Scientist: What is the target?

Colleague: A PIN domain-containing protein from Cyanophyceae, or possibly one domain of it.

Scientist: And the site?

Colleague: It spans helices and neighboring loops, mixing leucines and isoleucines with charged and polar side chains. The complexes are computer models, and every binding outcome is a prediction drawn from them, not a measurement.

Scientist: The target sequence is: MKAIFADTFYWIALINSRDTWHLRAIEVSQELSNSPLIISDGIIDELFAYSSKRGDLMRLKVSELYKIFLKDPNIQIIFYTPEIRQKGIDLYEQRPDKGYSLVDCISMVIMKEIGISEVLTNDKHFAQEGFTILFPE

The starting design, a 92-residue minibinder, is: QKVIDLGADNQGLLLFLLKLPDDDPDVDYKGRKVTITDSDGKKAEHTVLEAKLEKDKDGNIIIIVKALVKDDKGEEIVTYRFNLNKHTLIVL

Co-folded model of the target and the binder:
């Protein structure tokens, strides 16, 4: 099975039932039940930032999701190195006319380095860099 | 009532519980499916009929799930009380 990068968008859509993509994310998660998923330090940090002011249930959901990331053999966490961070910053600087966040740039670097082309996101920025987004519309 | 520790083998169930809606009464959970592995290692597919969220007196987040389950005697309705903070369940 080919691995898939799981952007912050995907996890939020899964755990927040009021997210407009919730039902679609549930469907996709069932279709991908055995696909290896890749996430990064940046995705984890964004999830915790997202939940921080959204009430005790959402805060619990994200902290429990993190524990699942650590234990589920189908989910791999890529930890930032100074080299990967610098490559992300280089991409950020090379695209001054784009609105890429550093987290997205580092995600793209990780995907290129480990050879994966698919990402669970609706963010067109990934498509602009030649990746296949799995929530196109 | 017996408190069952979910243990390490229940990551799929824990993830499923995180996918249940917060406290929105208008969201229809009917038909969502999950496999639950009991403390004896027996698996059964459950189909959710209702789910609701509560807090206990200690502030723990509790999810009550009413589900249809098949066994060797046919189908039955079971109600579970999950404690998300402690990773435990009670069969009601």
């Amino acid at each position: 099975m080919k691995a898939i990068f799981a952007d912050t968008f995907y996890w939020i859509a899964l755990i927040n039932s009021r997210d407009t993509w919730h039902l679609r994310a549930i469907e996709v998660s069932q279709e991908l039940s055995n696909s290896p998923l890749i996430i990064s330090d940046g995705i984890i940090d964004e999830l915790f930032a997202y939940s921080s002011k959204r009430g005790d249930l959402m805060r619990l959901k994200v902290s429990e999701l993190y524990k699942i990331f650590l234990k589920d053999p189908n989910i791999q966490i890529i930890f930032y190195t100074p080299e990967i961070r610098q490559k992300g910053i280089d991409l950020y600087e090379q695209r001054p006319d784009k609105g890429y966040s550093l987290v997205d740039c580092i995600s793209m670097v990780i995907m290129k380095e480990i050879g994966i082309s698919e990402v669970l996101t609706n963010d067109k920025h990934f498509a602009q860099e030649g990746f296949t987004i799995l929530f196109p519309e | 009532q017996k408190v069952i520790d979910l243990g390490a083998d229940n990551q799929g169930l824990l993830l499923f519980l995180l996918k249940l809606p917060d406290d929105d009464p208008d969201v229809d959970y009917k038909g969502r499916k999950v496999t639950i592995t009991d403390s004896d290692g027996k698996k059964a597919e459950h189909t959710v009929l209702e789910a609701k969220l509560e807090k206990d007196k200690d502030g723990n987040i509790i999810i009550i799930v009413k589900a249809l389950v098949k066994d060797d005697k046919g189908e039955e309705i079971v109600t579970y009380r999950f404690n998300l903070n402690k990773h435990t369940l009670i069969v009601l």

Each variant makes a substitution in the incumbent, the best binder so far. Binder Leu84 lies in a loop against target Leu60. Is Leu84Trp a good or bad idea for binding?

Colleague: Neither, really. Predicted binding holds steady, so the starting design stays. Tryptophan reaches target Leu57, Leu60, Lys61 and Glu64, but binder Ile61 loses Leu60. The large ring may displace as much useful packing as it adds.

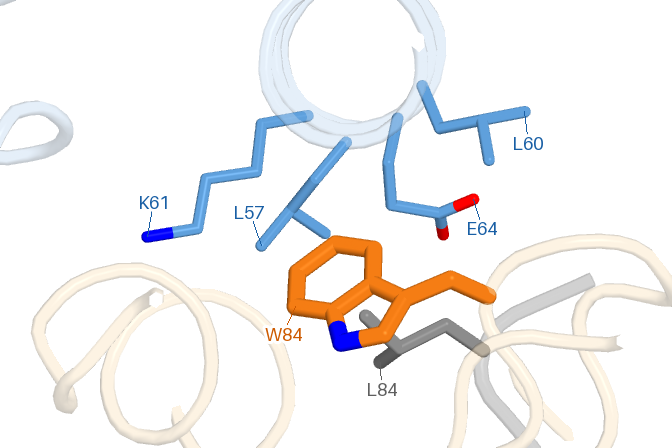
Leu84Trp beside target Leu57, Leu60, Lys61 and Glu64, with the old side chain gray, the new one orange and target residues blue. The close-ups each come from a single predicted structure, whose polar contacts are dashed; the discussion ignores those that don't recur across predictions.

Scientist: Binder Arg32, on the first strand, hydrogen-bonds to target His22. Should Arg32Leu keep, gain or lose binding?

Colleague: It is likely to gain a great deal, and becomes the incumbent. Leucine settles against target Ile26, while binder Tyr29 and Lys19 pick up hydrogen bonds to His22, the latter involving backbone. A nonpolar side chain probably suits Ile26 better, and the histidine still has partners.

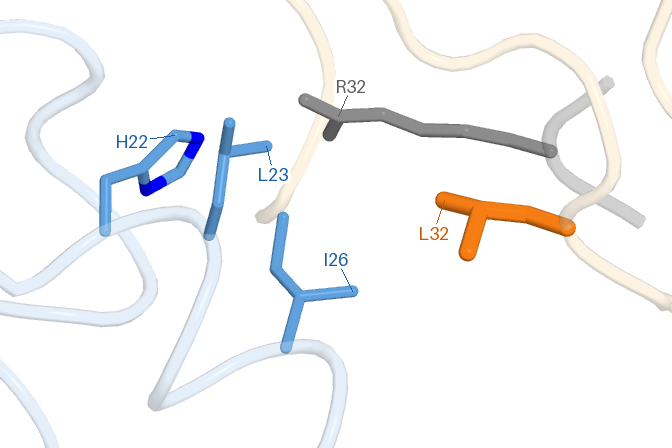
Arg32Leu with target His22, Leu23 and Ile26.

Scientist: Binder Pro21, in a loop, only grazes target Lys61. Does Pro21Gln improve binding?

Colleague: No, predicted binding declines sharply, and we keep proline. Glutamine touches target Ser17, but binder Asp22 loses its hydrogen bond to Ser17 and its contact with Leu57. Proline restricts the backbone, so it may hold this loop in position for its neighbors.

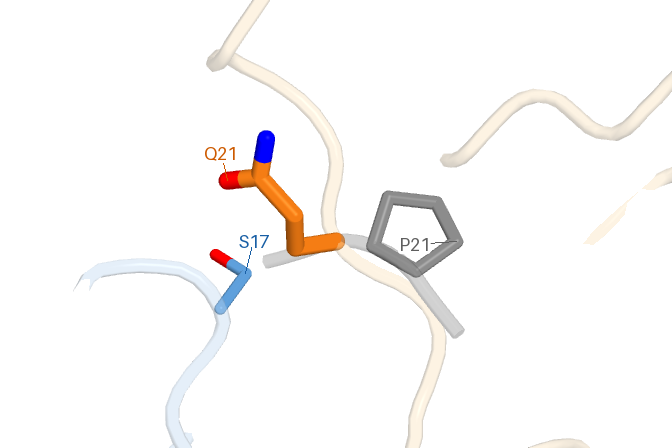
Pro21Gln near target Ser17.

Scientist: Back to binder Leu84, resting on target Leu60. Does Leu84Met outperform the incumbent?

Colleague: It does, by a wide predicted margin, and takes its place. Methionine lies across target Leu57, Leu60 and Lys61, with some contacts shifting elsewhere. Tryptophan reaches those too, so the advantage may come from a slender, flexible chain fitting without crowding.

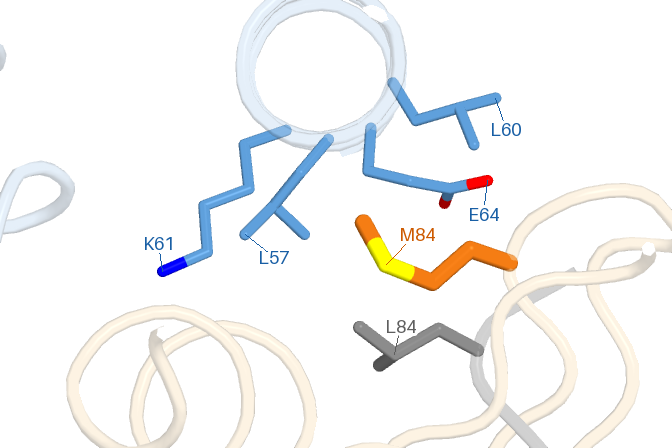
Leu84Met with target Leu57, Leu60, Lys61 and Glu64.

Scientist: Binder Thr35, on the first strand, has a backbone hydrogen bond with target Gln30. Does Thr35Val lose or gain affinity?

Colleague: Neither, in the prediction, so threonine stays. Valine has a similar branched shape and retains the bond, which evidently needs no hydroxyl here.

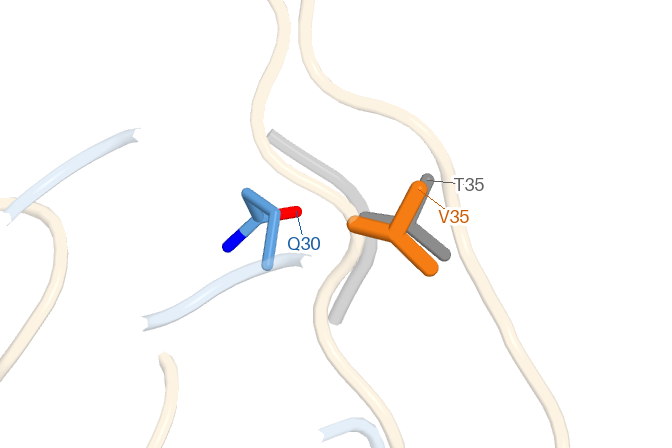
Thr35Val beside target Gln30.

Scientist: Binder Phe82, on the fourth strand, leans on target Glu64. Should Phe82Tyr bind worse than the incumbent?

Colleague: Yes, it is expected to bind worse, and is dropped. Tyrosine adds a hydrogen bond to Glu64, but binder His87 stops packing there and bonds to target Lys67, while binder Asn85 loses target Leu60. The new bonds may not repay the disturbed packing.

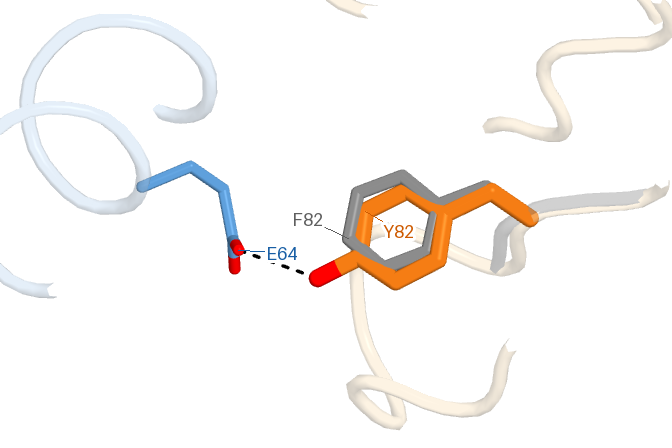
Phe82Tyr beside target Glu64.

Scientist: Binder Met84 covers target Leu57, Leu60 and Lys61. Met84Gln: good idea or bad?

Colleague: Bad; predicted binding drops steeply, and methionine stays. The variant has no reliable modeled placement, so its contacts are unknown. Glutamine is about as long as methionine, which suggests that its polar amide is the trouble beside the leucines.

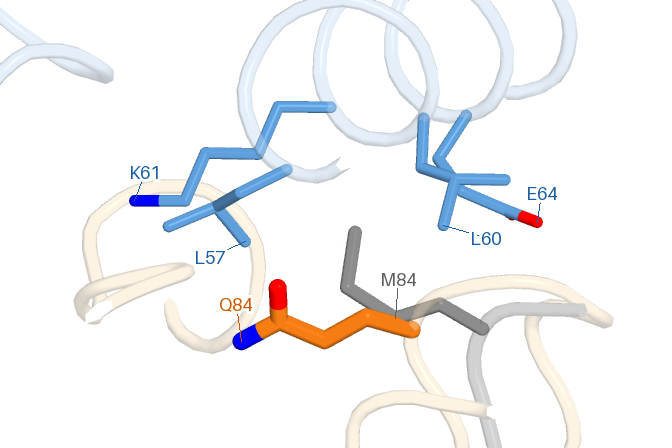
Met84Gln laid onto the earlier design's pose, with target Leu57, Leu60, Lys61 and Glu64.

Scientist: Binder Leu6, in a loop, just brushes target Lys71. Would Leu6Gln keep, gain or lose binding?

Colleague: It is likely to keep it, leaving the incumbent unchanged. Glutamine is equally remote from Lys71. Despite small rearrangements elsewhere, this position seems too peripheral for polarity to matter.

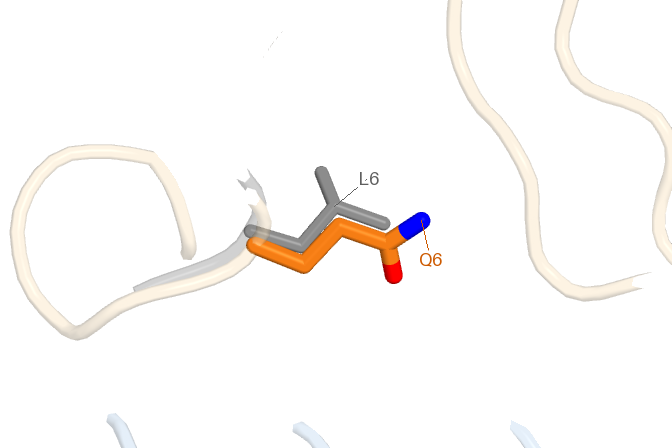
Leu6Gln, with no target residue close enough to be drawn.

Scientist: Binder Leu18, in the helix, touches target Glu64 and has a backbone hydrogen bond with target Lys61. Is binding improved with Leu18Ala?

Colleague: No, it is predicted to fall a long way, so leucine remains. Alanine scarcely reaches target Ile15 and Lys61, and binder Gln11 loses target Ile68 and Asp72. The short side chain probably leaves a gap that unsettles the helix against the target.

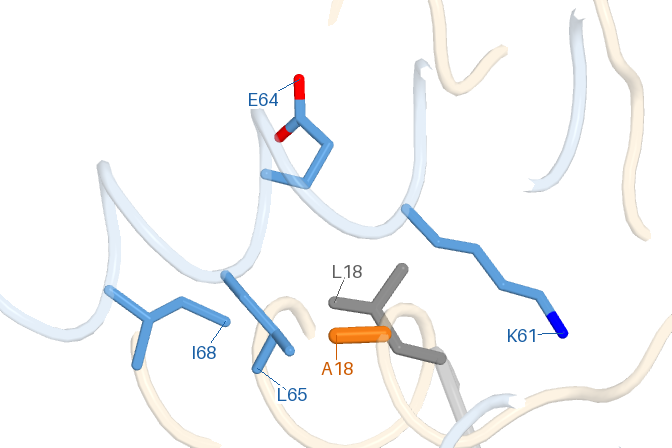
Leu18Ala with target Lys61, Glu64, Leu65 and Ile68.

Scientist: Earlier in that helix, binder Gln11 meets target Ile68, Lys71 and Asp72. Is it correct that Gln11Tyr outperforms the incumbent?

Colleague: No, it underperforms badly in the prediction and is set aside. Tyrosine keeps Lys71 and Asp72 but trades Ile68 for target Pro73. Farther away, binder Pro21 loses a backbone hydrogen bond with target Lys61. The rigid ring may shift how the binder sits.

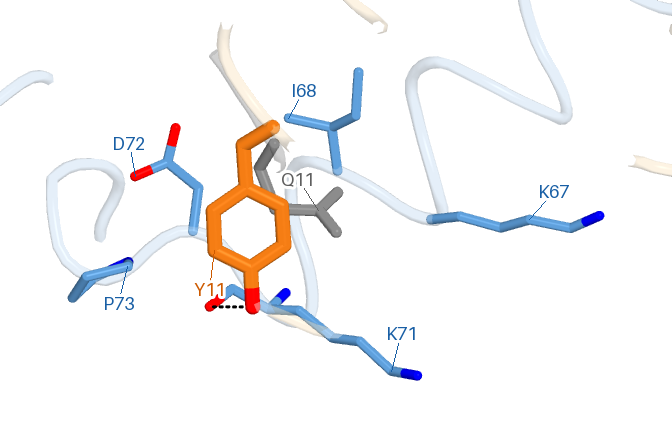
Gln11Tyr with target Lys67, Ile68, Lys71, Asp72 and Pro73.

Scientist: Binder Lys19, also in the helix, lies against target Leu14 and Ile26, hydrogen-bonds to Ser29 and has that backbone bond with His22. Does Lys19Met lose or gain affinity?

Colleague: It gains predicted affinity and is the new incumbent. Methionine gives up the Ser29 bond and retains the rest. Sparing a charge from partial burial beside Leu14 and Ile26 is plausibly worth more than that bond.

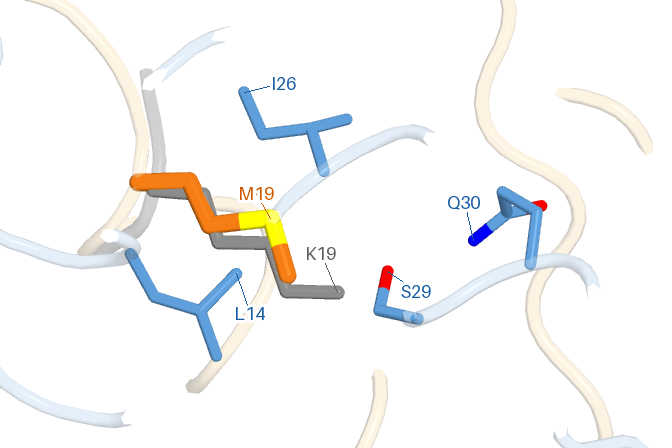
Lys19Met with target Leu14, Ile26, Ser29 and Gln30.

Scientist: Binder Val27, in a loop, touches target Ser17. Should Val27Tyr bind worse?

Colleague: No, it is expected to bind about the same, so valine stays. Tyrosine leaves Ser17 and only skims target His22 and Leu23. Its extra bulk apparently finds little to engage.

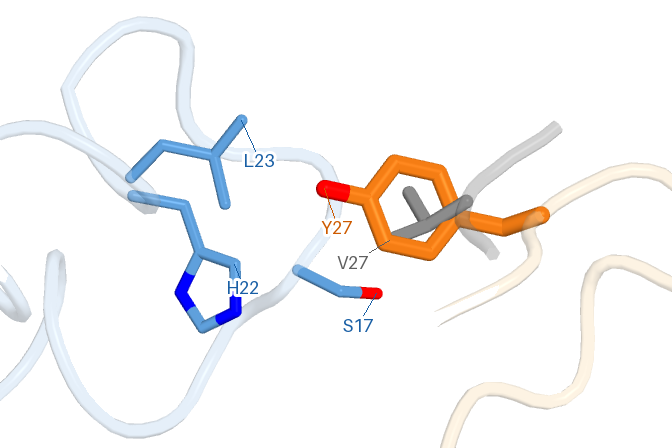
Val27Tyr near target Ser17, His22 and Leu23.

Scientist: Binder Met19 now has target Leu14 and Ile26, plus the backbone bond with His22. Is Met19Arg a good move or a bad one?

Colleague: A bad one; predicted binding drops, and we keep methionine. Arginine preserves those contacts and restores the bond to target Ser29. Both lysine and arginine make that bond yet trail methionine, supporting the idea that positive charge is costly here.

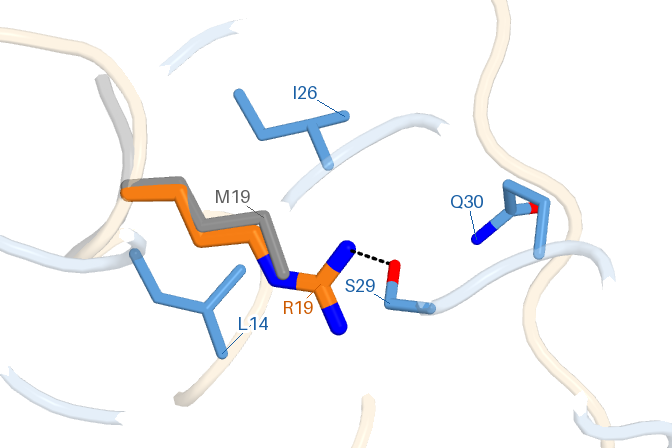
Met19Arg with target Leu14, Ile26, Ser29 and Gln30.

Scientist: Binder Ile61, on the third strand, sits against target Asp56, Leu57 and Leu60. Is Ile61Leu expected to keep, gain or lose binding?

Colleague: Likely to keep it, and the incumbent stands. Leucine meets the same residues, so similar nonpolar volume seems to matter more than where the chain branches.

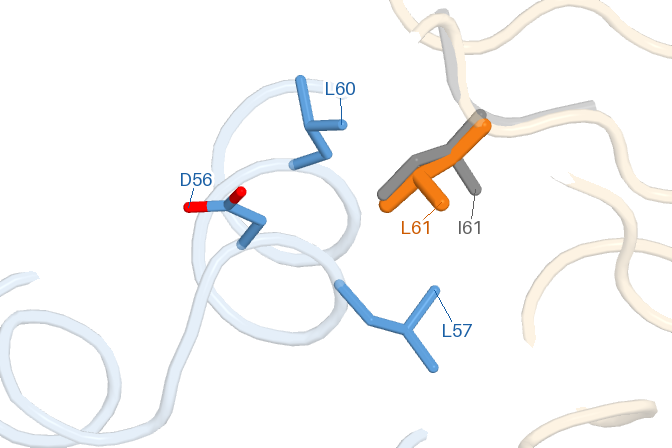
Ile61Leu with target Asp56, Leu57 and Leu60.

Scientist: Binder Thr35 still has its backbone bond with target Gln30. With Met19 in place, does Thr35Val improve binding?

Colleague: No, predicted binding is on a par, and threonine is retained. The bond survives again, as one would expect if it depends on the strand's placement more than on this side chain.

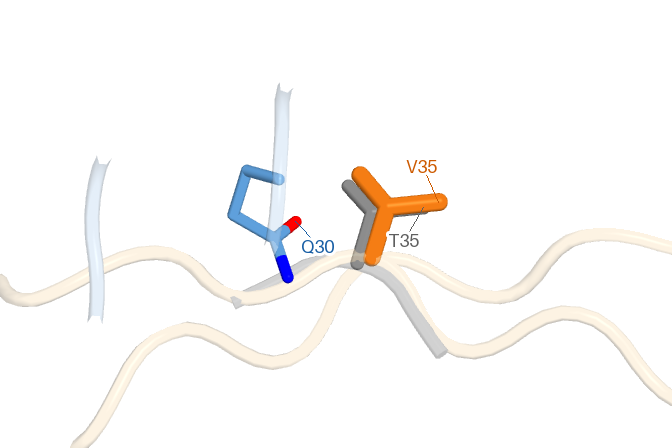
Thr35Val next to target Gln30.

Scientist: Binder Tyr29, in a loop, both rests on and hydrogen-bonds to target His22. Does Tyr29Ile beat the incumbent?

Colleague: No, it is predicted to fall far short, so tyrosine stays. Isoleucine makes no lasting target contact, and binder Asp22, Asp24 and Val34 lose contacts with target Ser17, Arg18 and Gln30, respectively. Tyrosine probably anchors this stretch, though the substitution cannot separate the ring's role from the hydroxyl's.

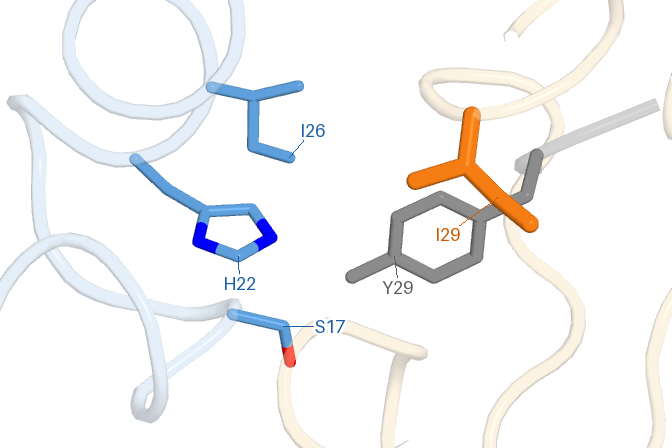
Tyr29Ile with target Ser17, His22 and Ile26.

Scientist: Binder Asp24, in the same loop, packs against target Arg18 and forms a salt bridge with it. Does Asp24Thr lose or gain affinity?

Colleague: Neither gain nor loss is predicted, and aspartate remains. Threonine hydrogen-bonds to Arg18 instead. That may suffice because binder Asp23 also supplies a negative charge to the arginine.

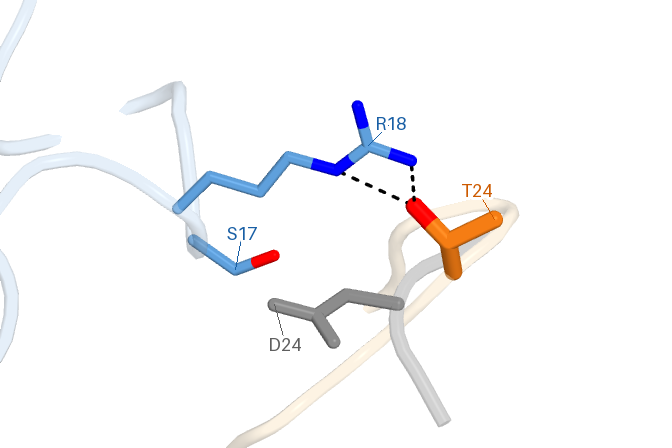
Asp24Thr with target Ser17 and Arg18.

Scientist: Binder Leu18 currently touches target Lys61 and Glu64, with the backbone bond to Lys61. Should Leu18Trp bind worse?

Colleague: Yes, much worse in the prediction, so it is not adopted. Tryptophan reaches target Leu14, Ile15, Leu65 and Ile68 and bonds to the Lys61 backbone. However, binder Met19 loses its bond with target His22, and binder Asp23 its salt bridge with target Arg18. The ring may wedge its neighbors out of place. Given alanine's result, this position seems to need an intermediate size.

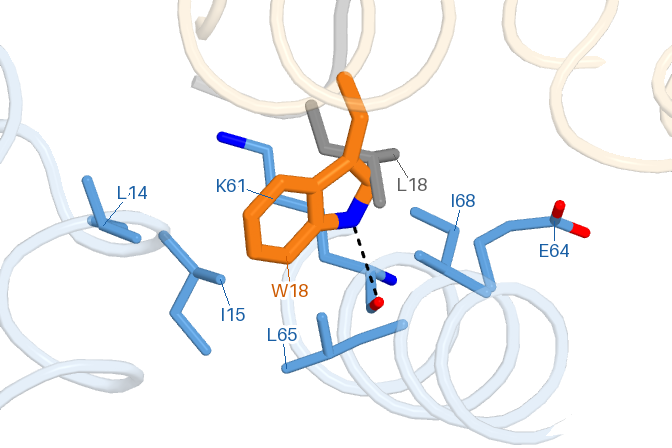
Leu18Trp with target Leu14, Ile15, Lys61, Glu64, Leu65 and Ile68.

Scientist: Binder Val27 still contacts target Ser17. Val27Ala: good idea or bad?

Colleague: Neither; predicted binding holds steady, and valine stays. Alanine has no consistent target contact. Since tyrosine is also neutral, this position probably contributes little.

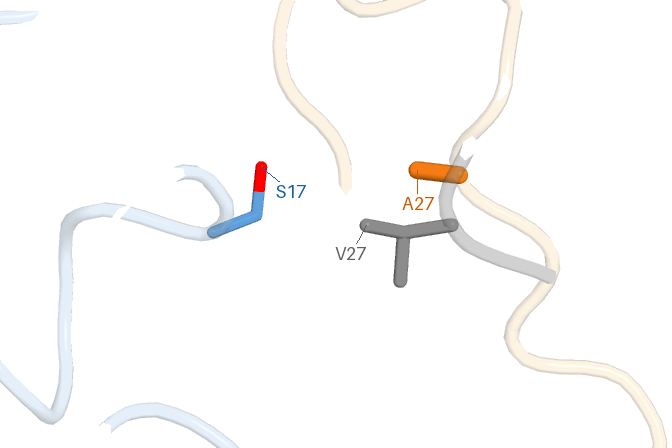
Val27Ala near target Ser17.

Scientist: Which design is best overall?

Colleague: The one carrying Arg32Leu, Leu84Met and Lys19Met. It is predicted to bind far better than the start, with a confidently modeled interface. Its sequence is: QKVIDLGADNQGLLLFLLMLPDDDPDVDYKGLKVTITDSDGKKAEHTVLEAKLEKDKDGNIIIIVKALVKDDKGEEIVTYRFNMNKHTLIVL

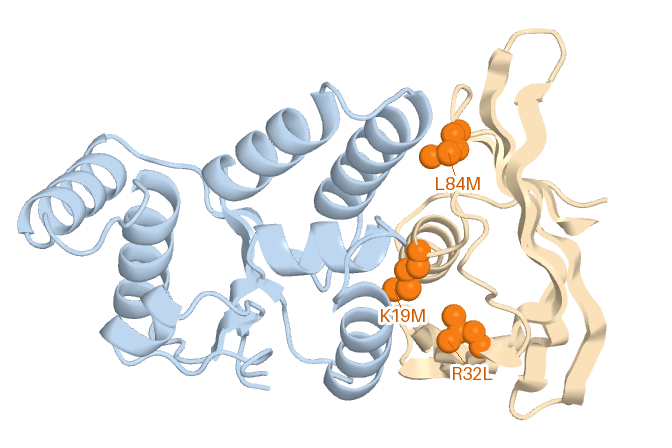
The whole final complex, with the target pale blue, the binder pale orange and side chains that differ from the start as orange spheres.

Scientist: So what does this target want from a binder?

Colleague: The predictions favor well-fitted nonpolar side chains on two patches. Target Leu14 and Ile26 suit methionine at binder position 19, with leucine at 32 also against Ile26. Target Leu57 and Leu60 suit methionine at binder position 84, alongside isoleucine or leucine at 61.

They also favor keeping binder Leu18 by target Lys61 and Glu64, Gln11 by target Ile68, Phe82 by target Glu64, Tyr29 on target His22, and Pro21 in its loop. Binder positions 6, 24, 27 and 35 tolerate the substitutions tried.

They argue against positive charge at binder positions 19 and 32, a polar amide at 84, a much smaller or larger residue at 18, and tyrosine at 11 or 82. An extra hydrogen bond or a larger ring is not enough to raise predicted affinity; the side chain needs to match the local surface and let its neighbors sit well.